# Substitutions in a minibinder against an Allobacillus DUF2487 protein

The target was a DUF2487 family protein from Allobacillus.

Target sequence: MKYIEEDIKMYIAEKEYIDTAIIPLVPYAIDDDQEMILTSFQQELMTLYSHQLEQRLKGRLFLFPVYTYLNNSLIENEIDRINQLIDEVKKQPFNEVFLLTFDKQWRKHGTSLKGELVWLPAIKNGNLQSNEVREVIQSQIIDIEELIKESWS

Starting minibinder: SKRKITFLFRQLLRLILLKLMNGDDDDDDDDDIKYALEAAREAYKNGDAGKEDKKLYKELKKEYK

Co-folded model of the target and the binder:
Amino acid sequence: MKYIEEDIKMYIAEKEYIDTAIIPLVPYAIDDDQEMILTSFQQELMTLYSHQLEQRLKGRLFLFPVYTYLNNSLIENEIDRINQLIDEVKKQPFNEVFLLTFDKQWRKHGTSLKGELVWLPAIKNGNLQSNEVREVIQSQIIDIEELIKESWS
Amino acid sequence: SKRKITFLFRQLLRLILLKLMNGDDDDDDDDDIKYALEAAREAYKNGDAGKEDKKLYKELKKEYK
């Protein structure tokens, strides 16, 4: 399920079954051309990954809107804001809240976050239509799915 | 946890192999490798490392020096 009106109407009737939240974390940059290229590609990748995860786990996963932040913001401010968001999300009957990101800035802050941080490396450029690239992405998505399913035991 | 360590190594190996297959020998992912090695070391200390994790750790440690 996604944060769109049609899905929200279904979610309200099915809260018992939709017990896993995922919040993508994506930086953006505006002060450096190269960082703009890198972070815009990262956003495109996250759209692909999160859409495929939602499709594969449609009966139990709720995909939230992307949490977007300036790449150069103070990480402590973003931690506080994300934790406040997670407090609101937890007012719904979610058993698990995952934070999915390619941004290495979060790696050392997992214990400070009120959600389960899932960081992974991803390609920084390339042709998303290439079979070789698509196979790597598919394999990574399957591994994320398995990691999420382990939490359901 | 064991599952997260295996997950991290698998993702890093996939990206390293993809770069090698494309003729790209750039090692700009050293920070990612260092992070995965640190996580693996913690899993070894806590007794969380399985056989596959230990094999992956040894292979990655060779590449990283």

All structures and changes in binding described here were predicted by computer, and none was measured at the bench.

## Trial 1: arginine 14 to lysine

Changing the binder's arginine 14 to lysine left computed binding about level, so the starting design remained the running best. Arg14, in the first helix, lay against target Ser139 and formed a salt bridge with Asp143. Lysine, also positively charged, preserved those contacts and added hydrogen bonding to Ser139, with no evident benefit.

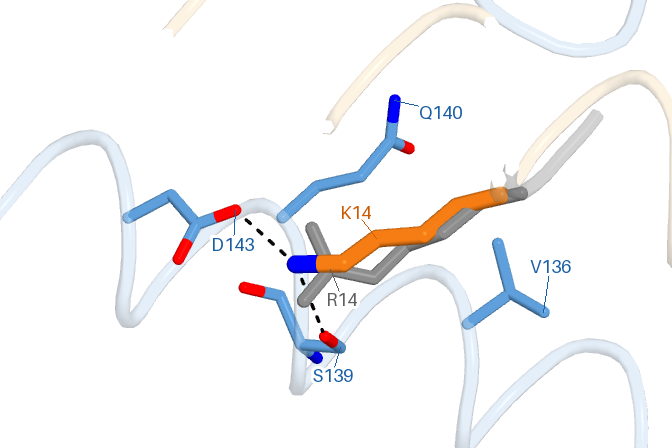
Arginine 14 to lysine, with the old side chain gray, the new one orange, and target Val136, Ser139, Gln140 and Asp143 blue. Each close-up shows one of several predicted models, with close polar atoms joined by dashes; the text follows the consensus of the predictions, so the two can differ.

## Trial 2: asparagine 22 to alanine

The substitution of asparagine 22 to alanine made no real difference to the ranking and was dropped. This first-helix asparagine only grazed target Glu132, and alanine had no lasting contact, so there was probably little to lose in this design.

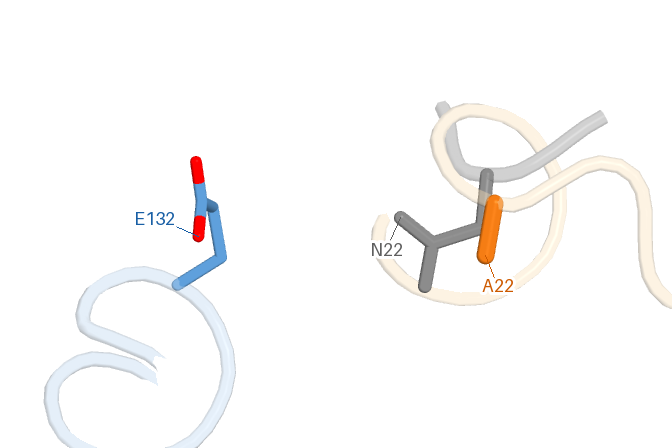
Asparagine 22 to alanine, near target Glu132.

## Trial 3: arginine 14 to lysine, methionine 21 to isoleucine

Arginine 14 to lysine returned alongside methionine 21 to isoleucine, and the pair ranked higher, becoming the running best. Ile21 rested on target Glu132 as methionine had, while Lys14 kept the Asp143 salt bridge and lay along Val136, Ser139 and Gln140. Elsewhere in the first helix, binder Arg10, Leu15 and Leu17 picked up target Glu146, Ile123 and Val136 respectively, and binder Leu18 left Glu132.

Since lysine alone had been neutral, isoleucine or the combination may have settled the helix differently.

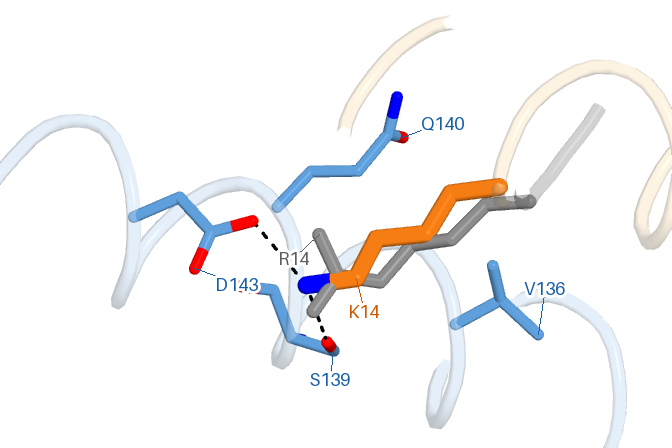
Arginine 14 to lysine, with target Val136, Ser139, Gln140 and Asp143.

## Trial 4: arginine 10 to tyrosine, aspartate 32 to leucine

Together, arginine 10 to tyrosine and aspartate 32 to leucine gave a predicted loss and were discarded. Binder Arg10 had paired with target Asp143 and Glu146. Asp32, in the binder's second helix, had paired with target Arg107 and leaned on Trp119. Neither replacement could form a salt bridge, but the variant could not be placed reliably on the target, leaving its contacts unknown.

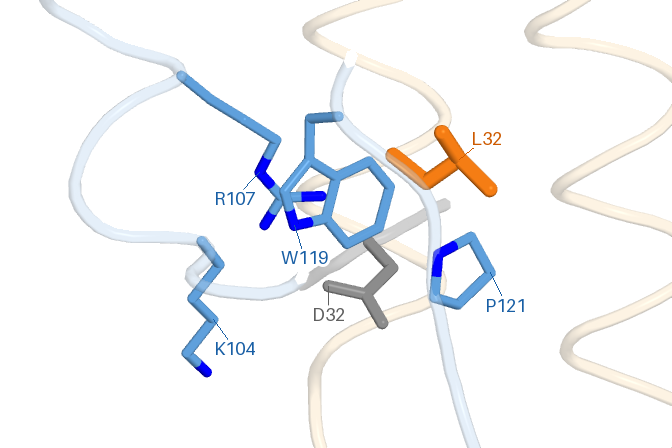
Aspartate 32 to leucine, with target Lys104, Arg107, Trp119 and Pro121.

## Trial 5: arginine 3 to tyrosine, aspartate 31 to leucine

With arginine 3 to tyrosine and aspartate 31 to leucine, computed binding went down, and neither was kept. Tyr3, early in the first helix, lay against target Leu147 and Glu150 without arginine's salt bridge to the latter. In the second helix, Asp31 had paired with target Lys104 and Arg107, whereas leucine merely brushed Lys104.

Binder Asp32 also lost its bridge to Arg107, and binder Lys4 lost its packing against target Glu116 and its hydrogen bond to the Leu117 backbone. Removing negative charge beside a positive patch was a plausible cause, though the substitutions were not separated.

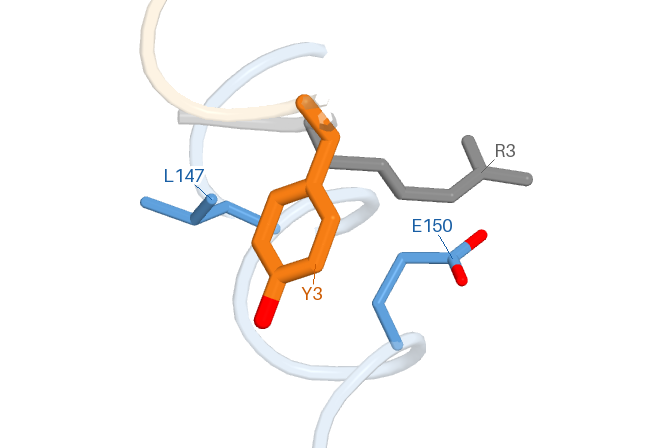
Arginine 3 to tyrosine, beside target Leu147 and Glu150.

## Trial 6: alanine 36 to isoleucine

Alanine 36 to isoleucine ranked about even with the running best and was set aside. The larger side chain reached from the second helix to target Trp119, which alanine had not. Losses along the first helix may have offset this, including the bridge from binder Arg3 to target Glu150 and the contact of binder Leu15 with target Ala122.

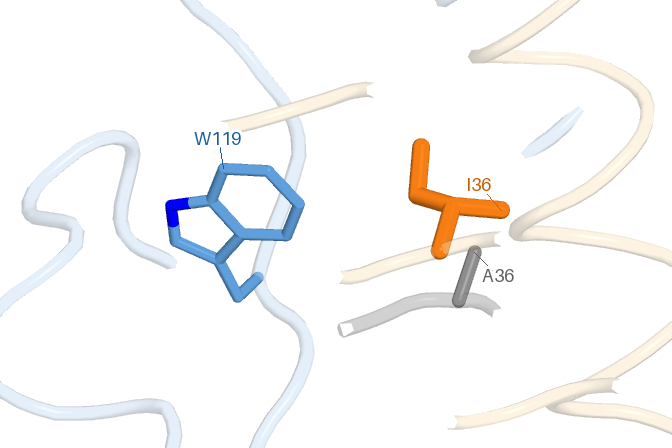
Alanine 36 to isoleucine, beside target Trp119.

## Trial 7: aspartate 32 to alanine

The variant carrying only aspartate 32 to alanine was predicted to bind more weakly and went no further. It yielded no dependable bound arrangement. Alanine lacked the charge to pair with target Arg107 and offered Trp119 less surface, suggesting that the aspartate helped anchor the second helix.

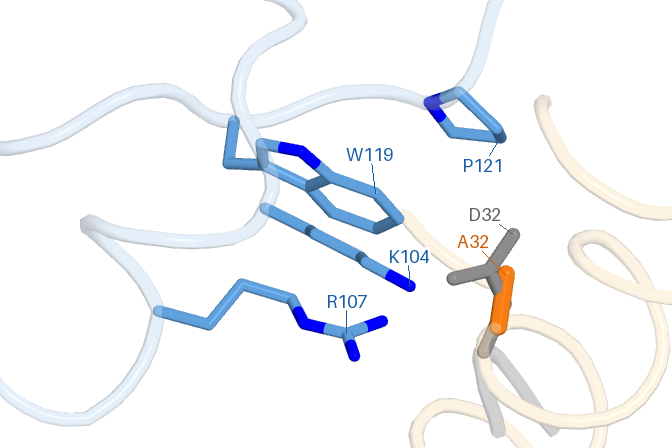
Aspartate 32 to alanine, with target Lys104, Arg107, Trp119 and Pro121.

## Trial 8: arginine 10 to asparagine

After arginine 10 to asparagine, computed binding held steady, and the running best retained arginine. Salt bridges to target Asp143 and Glu146 gave way to a faint contact with Asp143, so they appeared dispensable. That pointed toward binder position 32 as the trouble in trial 4, although Tyr10 was never tried alone.

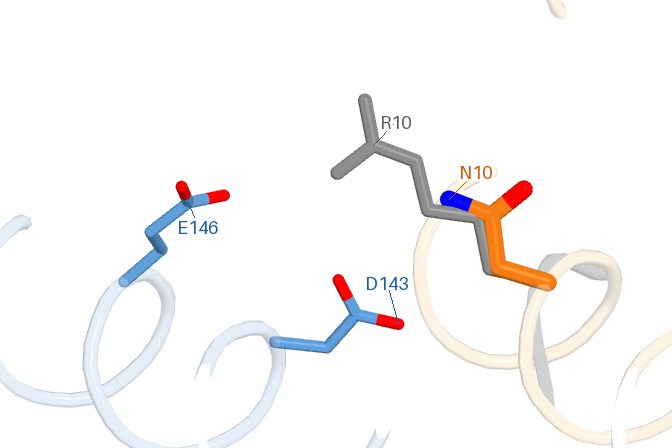
Arginine 10 to asparagine, with target Asp143 and Glu146.

## Trial 9: aspartate 28 to glutamate

Lengthening aspartate 28 to glutamate brought neither a predicted gain nor a loss, and aspartate stayed. This second-helix residue already paired with target Lys124. Glutamate also packed against that lysine and bridged to Lys104, but exposed salt bridges often add little because water competes for the charges.

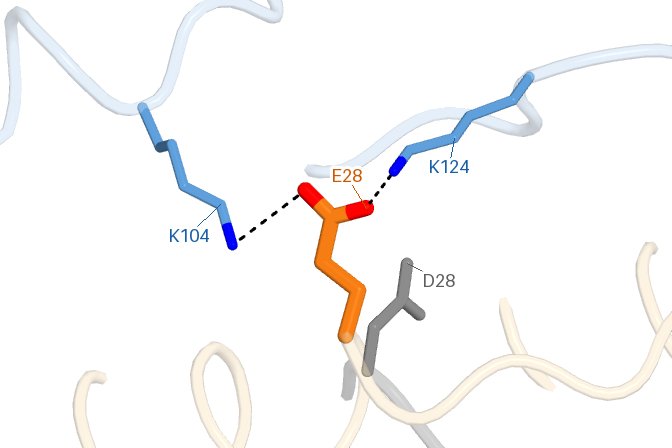
Aspartate 28 to glutamate, with target Lys104 and Lys124.

## Trial 10: aspartate 29 to tyrosine, tyrosine 35 to tryptophan

Aspartate 29 to tyrosine and tyrosine 35 to tryptophan, both in the second helix, produced a predicted gain and entered the running best. Asp29 had made no persistent contact, whereas tyrosine lay against target Lys124 and hydrogen-bonded to its backbone. Trp35 covered target Arg107 and Trp119 as Tyr35 had, with a broader ring system suited to cationic and aromatic neighbours.

The first helix adjusted too: binder Leu18 replaced Leu15 on target Ala122, and binder Leu8 left Trp119. Either substitution, or both, could have supplied the gain.

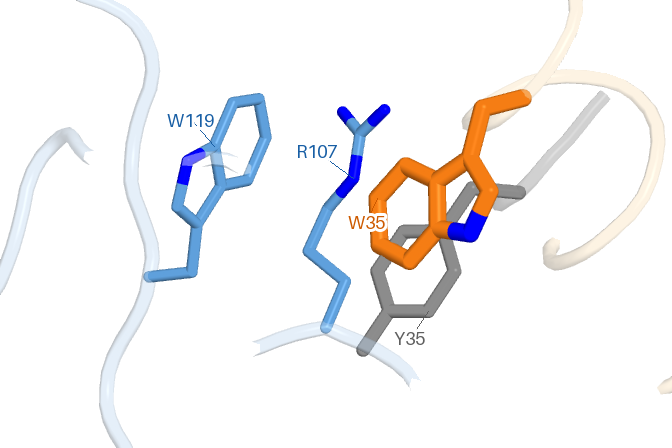
Tyrosine 35 to tryptophan, with target Arg107 and Trp119.

## Trial 11: glutamine 11 to methionine, aspartate 32 to asparagine

The design with glutamine 11 to methionine and aspartate 32 to asparagine ranked lower and was dropped. First-helix Gln11 had touched target Leu120 and Pro121 while hydrogen-bonding to Gln140 and Asp143. Methionine touched Trp119 and Pro121 without those bonds, and binder Phe7 lost target Leu120.

Binder Asn32 stayed on Trp119 but exchanged salt bridges to target Arg107 and Lys124 for a hydrogen bond to Arg107. Both substitutions gave up polar interactions, and either might have mattered.

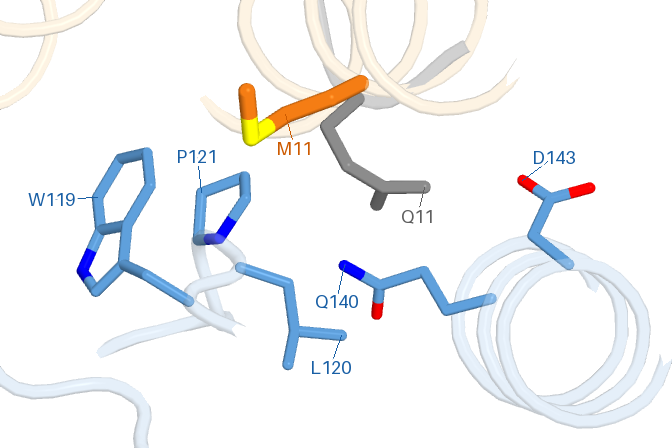
Glutamine 11 to methionine, with target Trp119, Leu120, Pro121, Gln140 and Asp143.

## Trial 12: leucine 18 to valine

Shortening leucine 18 to valine caused a large predicted loss, so leucine stayed. From the first helix, Leu18 had spanned a nonpolar patch formed by target Pro121, Ala122, Ile123 and Val136. Valine reached only Ile123 and Val136. Being hydrophobic was apparently not enough here without leucine's length and shape.

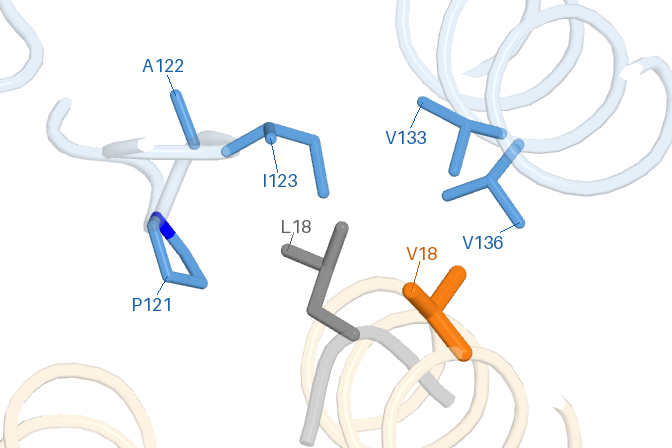
Leucine 18 to valine, with target Pro121, Ala122, Ile123, Val133 and Val136.

## Trial 13: arginine 3 to alanine

Trimming arginine 3 to alanine sent computed binding up, and the substitution was carried forward. By this stage Arg3 bridged to target Glu116 and lay against Leu147, Glu150 and Ser151, of which alanine retained only Glu150. The contacts did not explain the gain. Alanine may have favored the helix or fitted the edge of the site more easily.

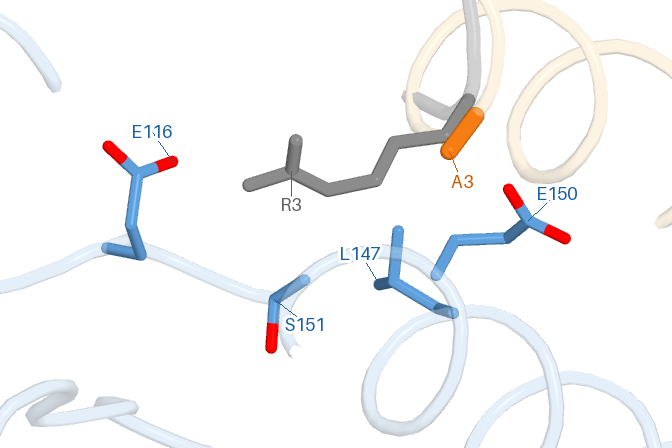
Arginine 3 to alanine, with target Glu116, Leu147, Glu150 and Ser151.

## Trial 14: serine 1 to asparagine

Serine 1 to asparagine left the ranking essentially unchanged and was not adopted. At the binder's amino terminus, neither residue consistently met the target.

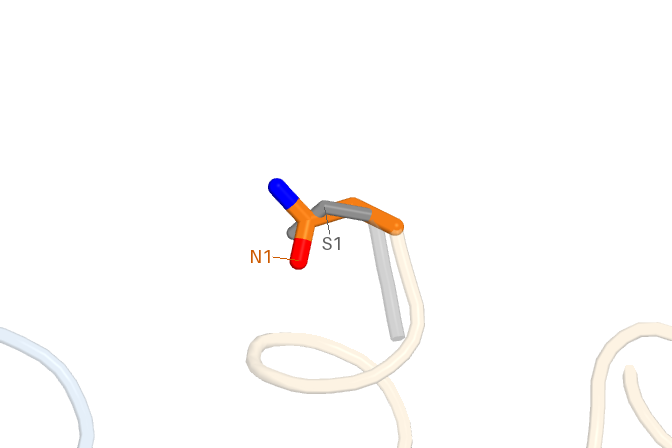
Serine 1 to asparagine, with no target residue close enough to draw.

## Trial 15: leucine 13 to aspartate

With leucine 13 to aspartate, the binder was predicted to bind more tightly and became the running best. Neither side chain at this first-helix position held a contact with the target. Farther along, however, binder Asn22 gained hydrogen bonds to the backbone of target Lys124 and to both the backbone and side chain of Asn125. The effect seemed indirect, and the contacts did not reveal how it arose.

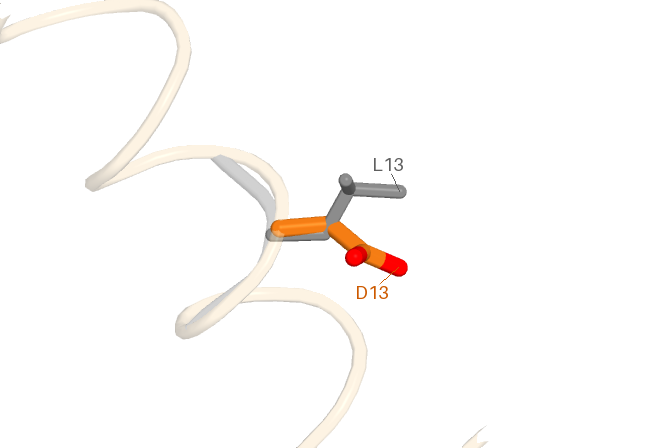
Leucine 13 to aspartate, with no target residue near enough to show.

## Trial 16: lysine 4 to methionine, lysine 34 to asparagine

Combining lysine 4 to methionine with lysine 34 to asparagine drove computed binding sharply down, so both lysines stayed. First-helix Lys4 had formed a salt bridge with target Glu116, while uncharged methionine simply rested against Glu116 and Leu147. Position 34, in the second helix, had no stable contact either way, yet binder Asp26 and Asp28 both lost their bridges to target Lys124. The missing Glu116 pairing was the most direct explanation, but an indirect effect of Asn34 remained possible.

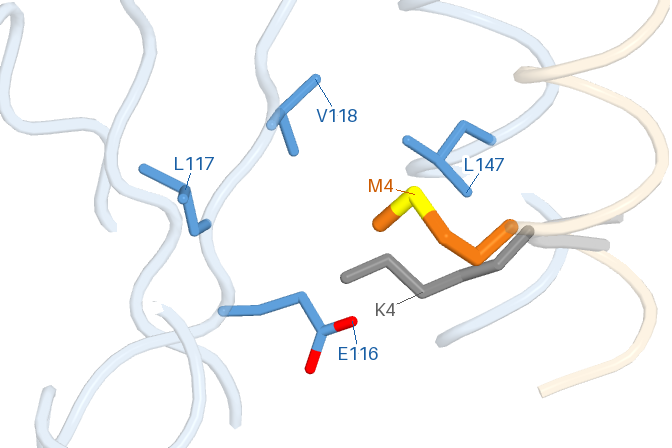
Lysine 4 to methionine, with target Glu116, Leu117, Val118 and Leu147.

## Trial 17: threonine 6 to lysine, aspartate 48 to glutamate

Threonine 6 to lysine with aspartate 48 to glutamate ranked on a par with the running best, which stood. Neither the first-helix position 6 nor the loop position 48 engaged the target steadily, before or after.

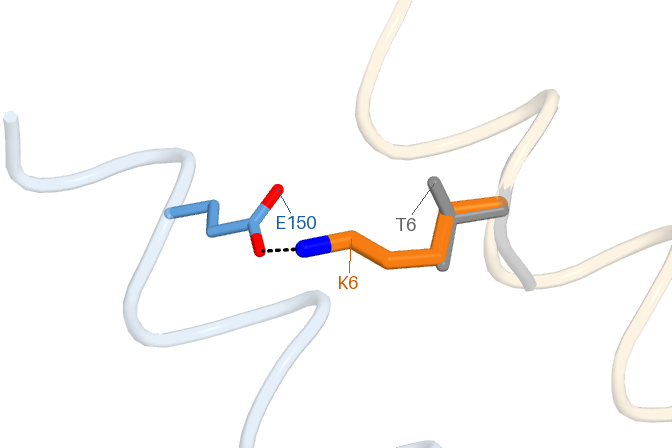
Threonine 6 to lysine, near target Glu150.

## The overall best design

The best design came from trial 15 and ranked far higher than the start, with a confidently predicted interface. It carried arginine 3 to alanine, leucine 13 to aspartate, arginine 14 to lysine, methionine 21 to isoleucine, aspartate 29 to tyrosine and tyrosine 35 to tryptophan.

Final sequence: SKAKITFLFRQLDKLILLKLINGDDDDDYDDDIKWALEAAREAYKNGDAGKEDKKLYKELKKEYK

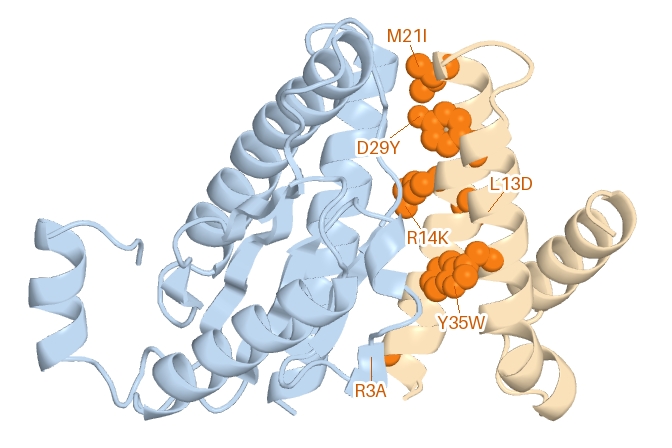
The final complex, with the target pale blue, the binder pale orange and the substituted side chains as orange spheres.

## What this target wanted from a binder

Along the first helix, the predictions favored leucine at binder position 18, long enough to span target Pro121, Ala122, Ile123 and Val136. Binder Phe7 covered another nonpolar patch around target Val118, Leu120, Ile144 and Leu147, though it was never varied. A small alanine at position 3 and an aspartate at position 13 each raised computed binding. Paired substitutions supported, less certainly, a positive charge at position 4 for target Glu116, a hydrogen-bonding glutamine at 11 for target Gln140 and Asp143, and lysine at 14 together with isoleucine at 21.

Along the second helix, the predictions favored a negative charge at position 32 facing target Arg107, and possibly at 31 as well. They also favored the aromatic pair of binder Tyr29, against target Lys124, and binder Trp35, against target Arg107 and Trp119.

The clearest changes to avoid, on these predictions, were shortening binder Leu18 and removing the charge of Asp32. Nonpolar replacements for binder Lys4, Gln11 and Asp31 also deserved caution, since each appeared only in a design that ranked lower.